Point mutations in a nanobody designed against an Oscillibacter B30.2/SPRY domain-containing protein

Target, a B30.2/SPRY domain-containing protein from Oscillibacter (possibly a single domain of it): MGECILAGHPQGGKIGDGTYTGDGQATRTISLGVTPKWVLVFDTKGRTAQYIYTSSGYRPNAYYGGLAITGSPSTAVSIVDGGFAVAYVDDTYGDDICTNYSGQAYNYIYGT

Starting nanobody, numbered sequentially along the chain: EVQLVESGGGLVQAGGSLRLSCVASGIDLGELLLAWYRQPPGNERDWVATIFRDKTYYADSVKGRFTVSRDNAKNTLYLQMNSLEPEDTATYYCWDFFNSIWGQGTLVTVSS

This is the structural model for those sequences.
Amino acid sequence: MGECILAGHPQGGKIGDGTYTGDGQATRTISLGVTPKWVLVFDTKGRTAQYIYTSSGYRPNAYYGGLAITGSPSTAVSIVDGGFAVAYVDDTYGDDICTNYSGQAYNYIYGT
Amino acid sequence: EVQLVESGGGLVQAGGSLRLSCVASGIDLGELLLAWYRQPPGNERDWVATIFRDKTYYADSVKGRFTVSRDNAKNTLYLQMNSLEPEDTATYYCWDFFNSIWGQGTLVTVSS
Repeated sequence: MGECILAGHPQGGKIGDGTYTGDGQATRTISLGVTPKWVLVFDTKGRTAQYIYTSSGYRPNAYYGGLAITGSPSTAVSIVDGGFAVAYVDDTYGDDICTNYSGQAYNYIYGT
Repeated sequence: EVQLVESGGGLVQAGGSLRLSCVASGIDLGELLLAWYRQPPGNERDWVATIFRDKTYYADSVKGRFTVSRDNAKNTLYLQMNSLEPEDTATYYCWDFFNSIWGQGTLVTVSS
């Protein structure tokens, strides 16, 4: 049996988790009380994106989550002071950002 | 490298108008998810408006009075604020969701 061992970390990095229900606001911040180094958001089925096949190829159609790392652009999730941000916006030409869809439950995990 | 700089704030009487500007450098605004937030004195930041490509979104408290827009040739985001009320008094920030970058803010004071 293999195991994943984190070496060289004498301090206690912390992992947290939680949930939120989307409220439909175009952009929204979720408070954690700390600024995470990273956060992963996903829906209740563990999805972060939905892909579709088009004449132009296989591409994302909607984002239900993603991994945000400080300074990482183009995700549906963004790190802010004290937490992270989510969105519900559509794009006339493509990829909806659906991390804050009204009534939708989301899970997240994060590290500090 | 990416910077957002707000301007156009000031003192205005109730019922008046102001247009705020947010000039971006280091990135083109056209593909960004951009928002205006405001922080009333002694309170949390509140969402005001969001623009993503050809779509705009507004908080209920500002619908019909505020208009968000952008000019890609000038790489500038705007907030036109009409029919201002004392409750609109706040520091207004522009925000780039994808890069998680805030501007420095511009103060709007609405006197009765």

Nothing was measured in the laboratory; all structures and effects on binding were predicted computationally.

Trial 1 introduced T50P, Y57F and F98Q into the starting design, the first parent, and computed binding went down sharply. The variant could not be placed reliably on the target. In the parent, CDR2 residues T50 and Y57 had hydrogen-bonded to target T27 and D90, respectively, while F98 in CDR3 lay against target I97. Both hydroxyls and an aromatic ring were removed at once, so their contributions could not be separated.

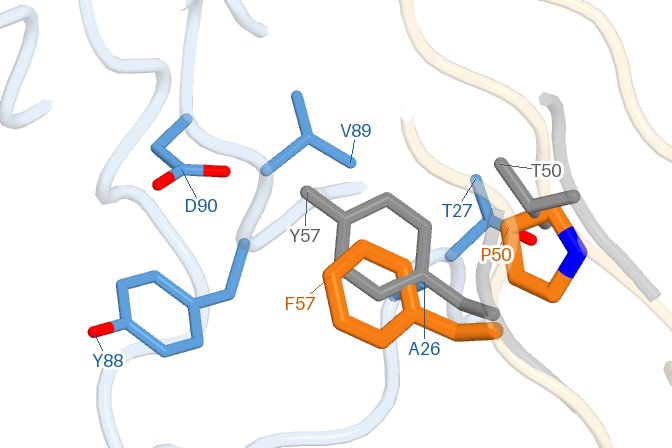
Y57F and T50P overlaid on the parent's pose near target A26, T27 and D90, with old side chains gray, new ones orange and target residues blue. Dashes in these pictures mark polar contacts in a single prediction; the text follows the consensus of the predictions, so the two can differ.

Trial 2 tested Y57F alone, and predicted binding was reduced. The ring still packed against target A26 and V89, but the hydrogen bonds to the side chain and backbone of target D90 were gone. Since the two residues differ only by a hydroxyl, that group probably helped anchor CDR2. The starting design remained the parent.

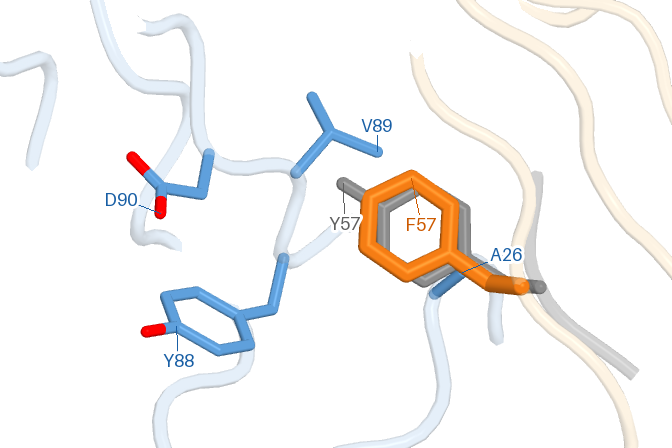
Y57F beside target A26, V89 and D90.

In trial 3, F52W with F98Y was predicted to be beneficial. The larger ring at position 52 kept its contact with target V89 and also reached target I97. Y98 left I97 for target P73 and T75, hydrogen-bonding to the T75 backbone. Elsewhere, binder L33 gained contact with target T27, while binder W47 lost its hydrogen bond to T27 and binder W95 lost contact with target V80. The two new rings may have complemented each other, one covering I97 as the other engaged a neighboring loop. Both mutations were carried forward.

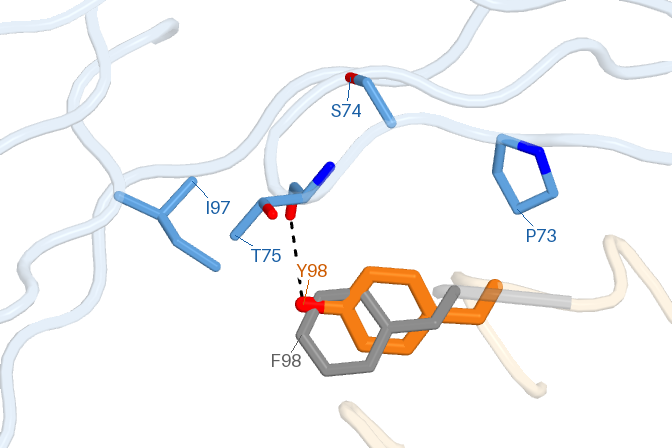
F98Y with target P73, S74, T75 and I97.

Trial 4 combined W52L, R53N and K55R in CDR2 and greatly reduced predicted binding. L52 touched target V89 and D91 but no longer I97. N53 offered target D91 a neutral hydrogen bond in place of a salt bridge and packing, whereas R55 preserved the salt bridge to target D90 and added a hydrogen bond to target T92. The smaller hydrophobic surface and lost charge plausibly outweighed that addition.

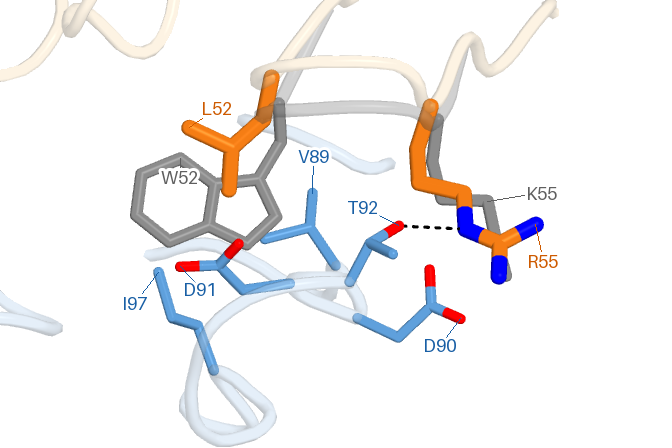
W52L and K55R near target V89, D90, D91, T92 and I97.

With R53Q, Y57M and F97I in trial 5, computed binding fell steeply. No dependable complex was obtained. The mutations removed the charge facing target D91, the hydroxyl facing target D90, and a CDR3 ring that had lain across target A76 to S78 and A85 to A87. A branched isoleucine might cover this broad patch poorly, although any of the changes could have contributed.

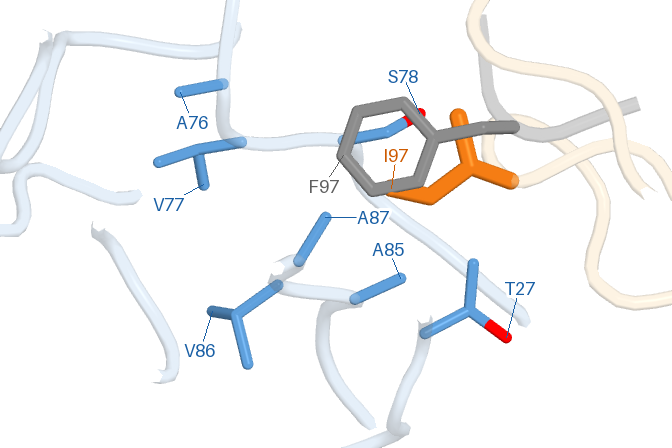
F97I with target A76 to S78 and A85 to A87.

Trial 6 comprised D54T, W95I and F97I, which together were predicted to be strongly deleterious. The binding geometry was again uncertain. In the parent, D54 had hydrogen-bonded to target T92 and W95 had rested on target T27 and A85, next to the patch under F97. Replacing both CDR3 rings with smaller aliphatic groups may have left the target's strands poorly covered.

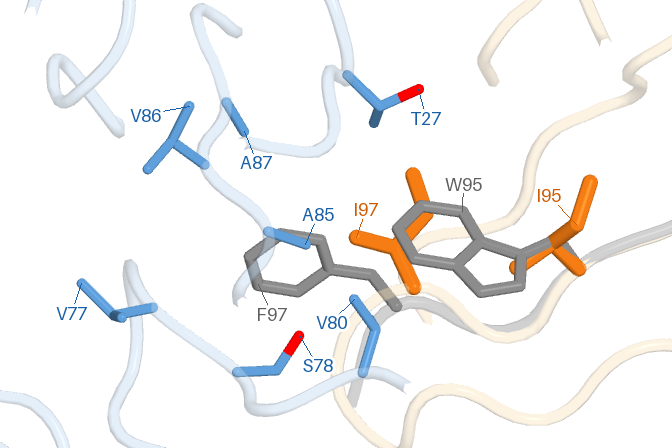
F97I and W95I superimposed on the parent's pose near target T27, S78, V80 and A85 to A87.

A35V, F97Y and Y98P followed in trial 7, with a large drop in computed binding. There was no trustworthy pose to inspect. Binder A35 had only grazed target T27, and Y98 had bonded to the backbone of target T75. Proline removed that ring and would restrict the CDR3 backbone, while Y97 added a hydroxyl at a largely nonpolar site. Which change mattered most was unresolved.

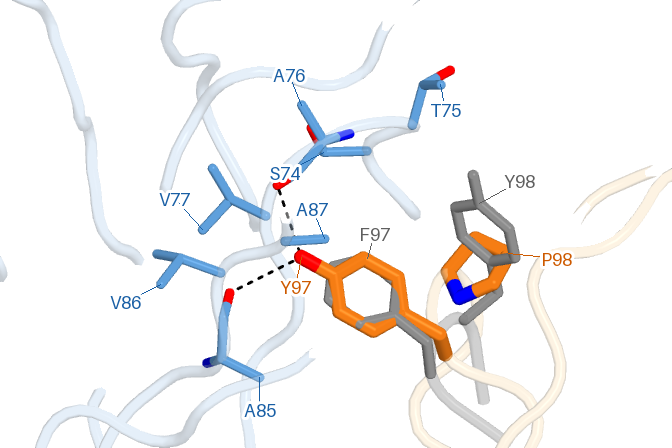
F97Y and Y98P near target S74 to V77 and A85 to A87.

Trial 8 paired Y98F with S100T, and computed binding went down. F98 touched target T75 and I97 but lost P73 and the hydrogen bond to the T75 backbone. T100 packed against target S78 instead of bonding to the backbone of target I79, as serine had. Nonpolar contact apparently did not compensate for these backbone hydrogen bonds, and the parent was kept.

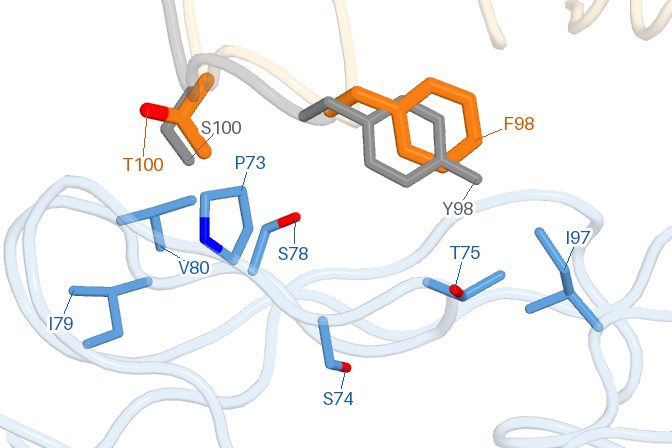
Y98F and S100T with target P73, T75, S78, I79 and I97.

In trial 9, predicted binding was much reduced by D54V and S100F. V54 made no persistent contact, forfeiting the hydrogen bond to target T92. F100 lay against target P73, and the bond to the target I79 backbone disappeared. Binder K55 gained packing on target D90, but the result again suggested that hydrophobic side chains were poor substitutes for these polar contacts.

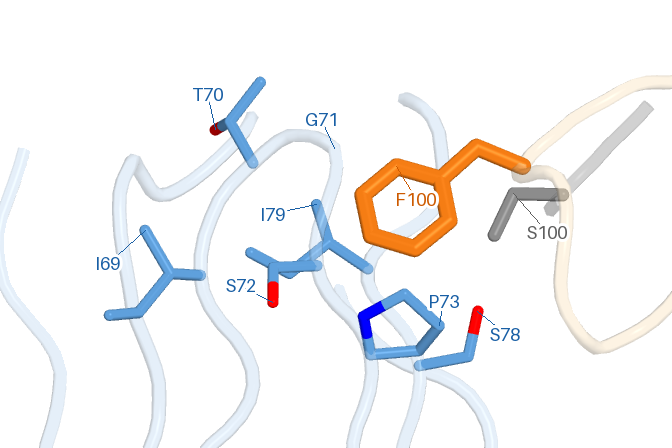
S100F near target P73, S78 and I79.

Trial 10 made L33T, W52M and K55H, and computed binding went far down. The variant had no well-defined position on the target. Previously, L33 in CDR1 had touched target T27 and V89, W52 had covered target V89 and I97, and K55 had paired with target D90. Reduced hydrophobic coverage around V89 was a possible cause, along with the change to a mostly uncharged histidine.

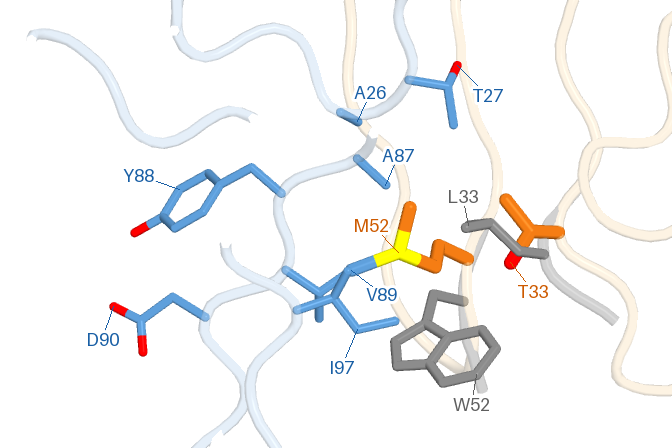
W52M and L33T with target T27, V89, D90 and I97.

The W52Y, Y57W and S100H mutations of trial 11 were together predicted to be deleterious. Much was preserved: Y52 still covered target V89 and I97, W57 still touched target A26 and V89, and H100 kept the backbone bond to target I79 while also packing against it. Binder W47 even regained its bond to target T27, and binder K55 packed on target D90. The evident loss was hydrogen bonding between position 57 and D90, consistent with trial 2.

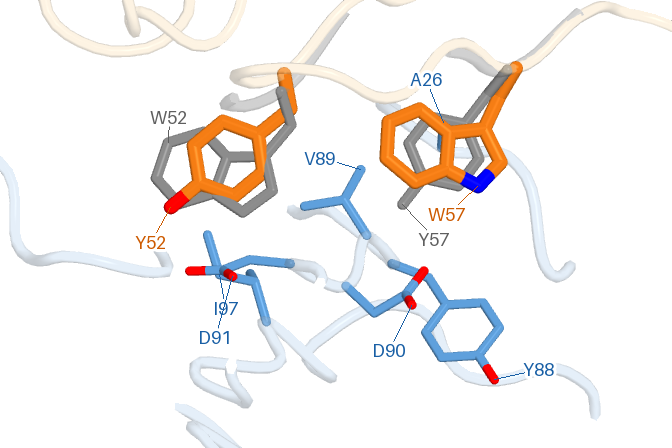
W52Y and Y57W beside target A26, V89, D90 and I97.

Trial 12 introduced R53K, K55Y and N99R, and predicted binding was improved. K53 retained the salt bridge to target D91, with less packing than arginine. Y55 gave up the salt bridge to target D90 but packed on D91 and hydrogen-bonded to D91 and to the side chain and backbone of target T92. Position 99 had no stable target contact before or after. The fit of tyrosine to this polar loop was a plausible explanation, though it was not tested separately. This variant became the parent.

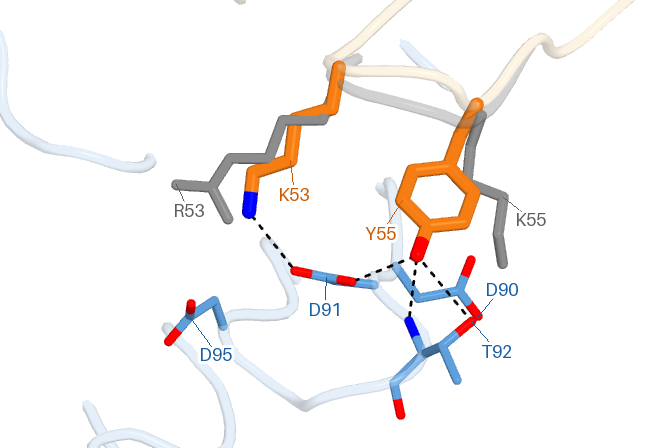
K55Y and R53K with target D90, D91, T92 and D95.

Trial 13 changed only W95Y, which was predicted to be highly deleterious. Tyrosine touched target V80 rather than T27 and A85. Binder L33 also lost contact with T27, binder Y37 lost its bond to the T27 backbone, and binder W52 came away from target I97. New contacts from binder W47 to T27 and binder K53 to target D91 did not offset this. The larger indole therefore appeared to support the seating of the surrounding interface.

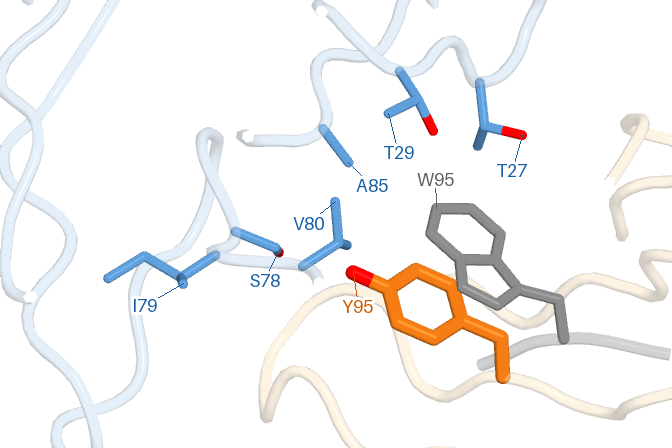
W95Y among target T27, T29, V80 and A85.

In trial 14, Y55R, Y57R and F97G lowered computed binding substantially. No credible arrangement of the complex emerged. Although arginines might seem suited to target D90 and D91, they replaced tyrosines that had supplied both packing and hydrogen bonds. Glycine simultaneously removed the ring spanning the target's strands, so the effect of the added charge could not be judged alone.

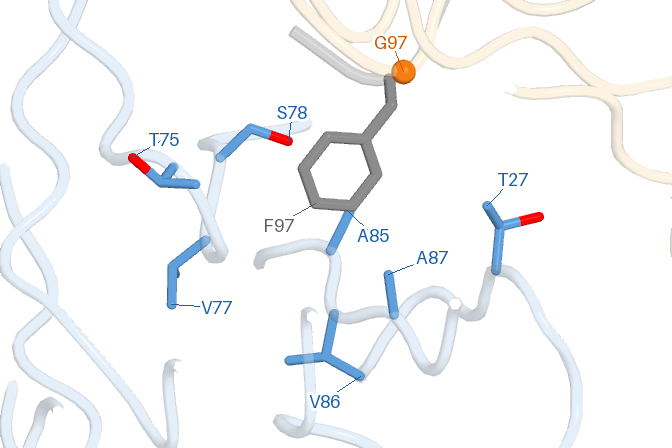
F97G laid onto the parent's pose near target V77, S78 and A85 to A87.

Predicted binding was reduced by L33I and Y98G in trial 15. I33 only skimmed target T27, against which leucine had packed. G98 made marginal contact with target P73 and S78 and lost the bond to the target T75 backbone, while binder F97 lost its packing on S78. Looser contact at both sites probably accounted for the decline.

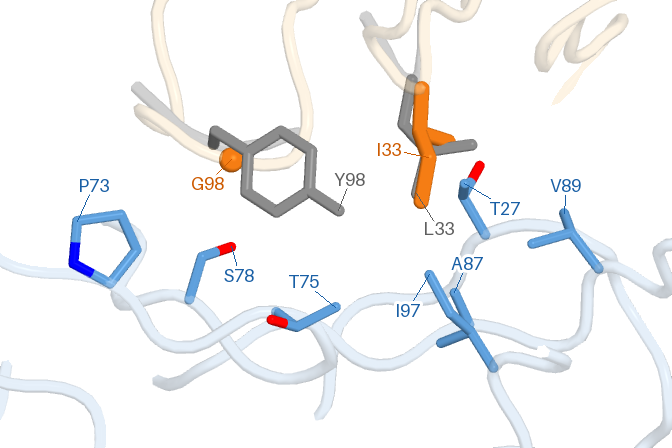
Y98G and L33I with target T27, P73, T75, S78 and V89.

Trial 16 tested S100D alone, and computed binding went up. Aspartate kept the contact that serine made with target V80 in this parent, but hydrogen-bonded to the backbone of target D81 instead of I79. Binder W95 also gained contact with target T29. A carboxylate is a good acceptor for a backbone amide, which may explain its success even beside an acidic residue. The mutation was retained.

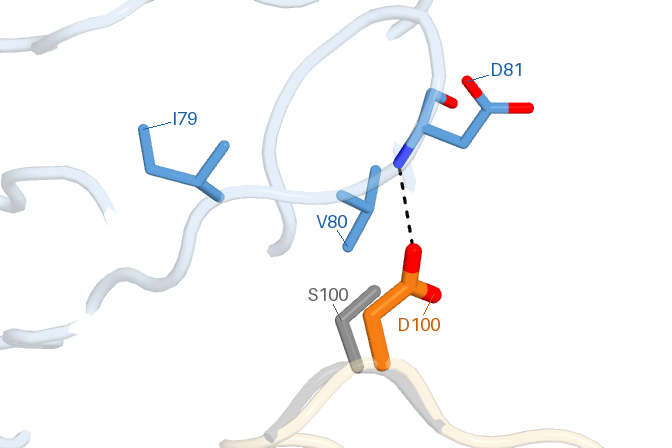
S100D with target I79, V80 and D81.

This variant was the best overall. It carried F52W, R53K, K55Y, F98Y, N99R and S100D, had a confidently modelled interface, and showed far better predicted binding than the starting design.

Final nanobody: EVQLVESGGGLVQAGGSLRLSCVASGIDLGELLLAWYRQPPGNERDWVATIWKDYTYYADSVKGRFTVSRDNAKNTLYLQMNSLEPEDTATYYCWDFYRDIWGQGTLVTVSS

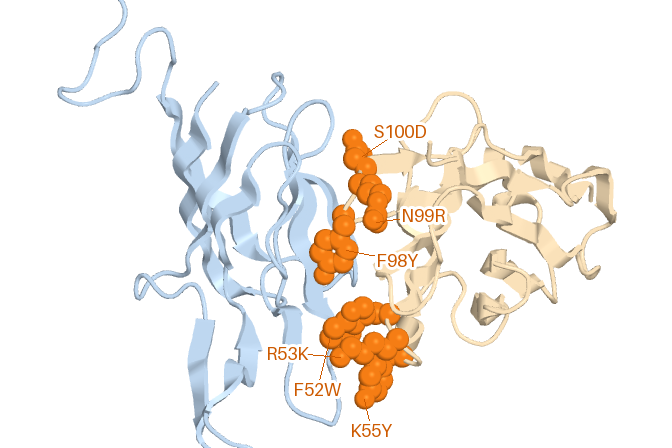
The final complex, with the target pale blue, the nanobody pale orange and side chains differing from the start shown as orange spheres.

Overall, the predictions favored broad aromatic coverage of the target's strands, with binder W95 on target T27, T29 and A85, and binder F97 across target A76 to S78 and A85 to A87. Binder L33, Y37, W47 and T50 completed the surface around target Q25 to T27. At target V89 to T92, the preferred binder combination was a large ring at 52 that also reached target I97, a positive charge at 53 for target D91, and tyrosines at 55 and 57 that both packed and hydrogen-bonded. Binder Y98 and D100 provided polar partners for the backbone of target T75 and D81. The predictions argued most directly against replacing binder W95 with tyrosine or removing the hydroxyl of binder Y57. Combined mutations also cautioned against shrinking the rings at binder positions 52, 97 and 98, neutralizing 53, or placing hydrophobic side chains at 54 and 100.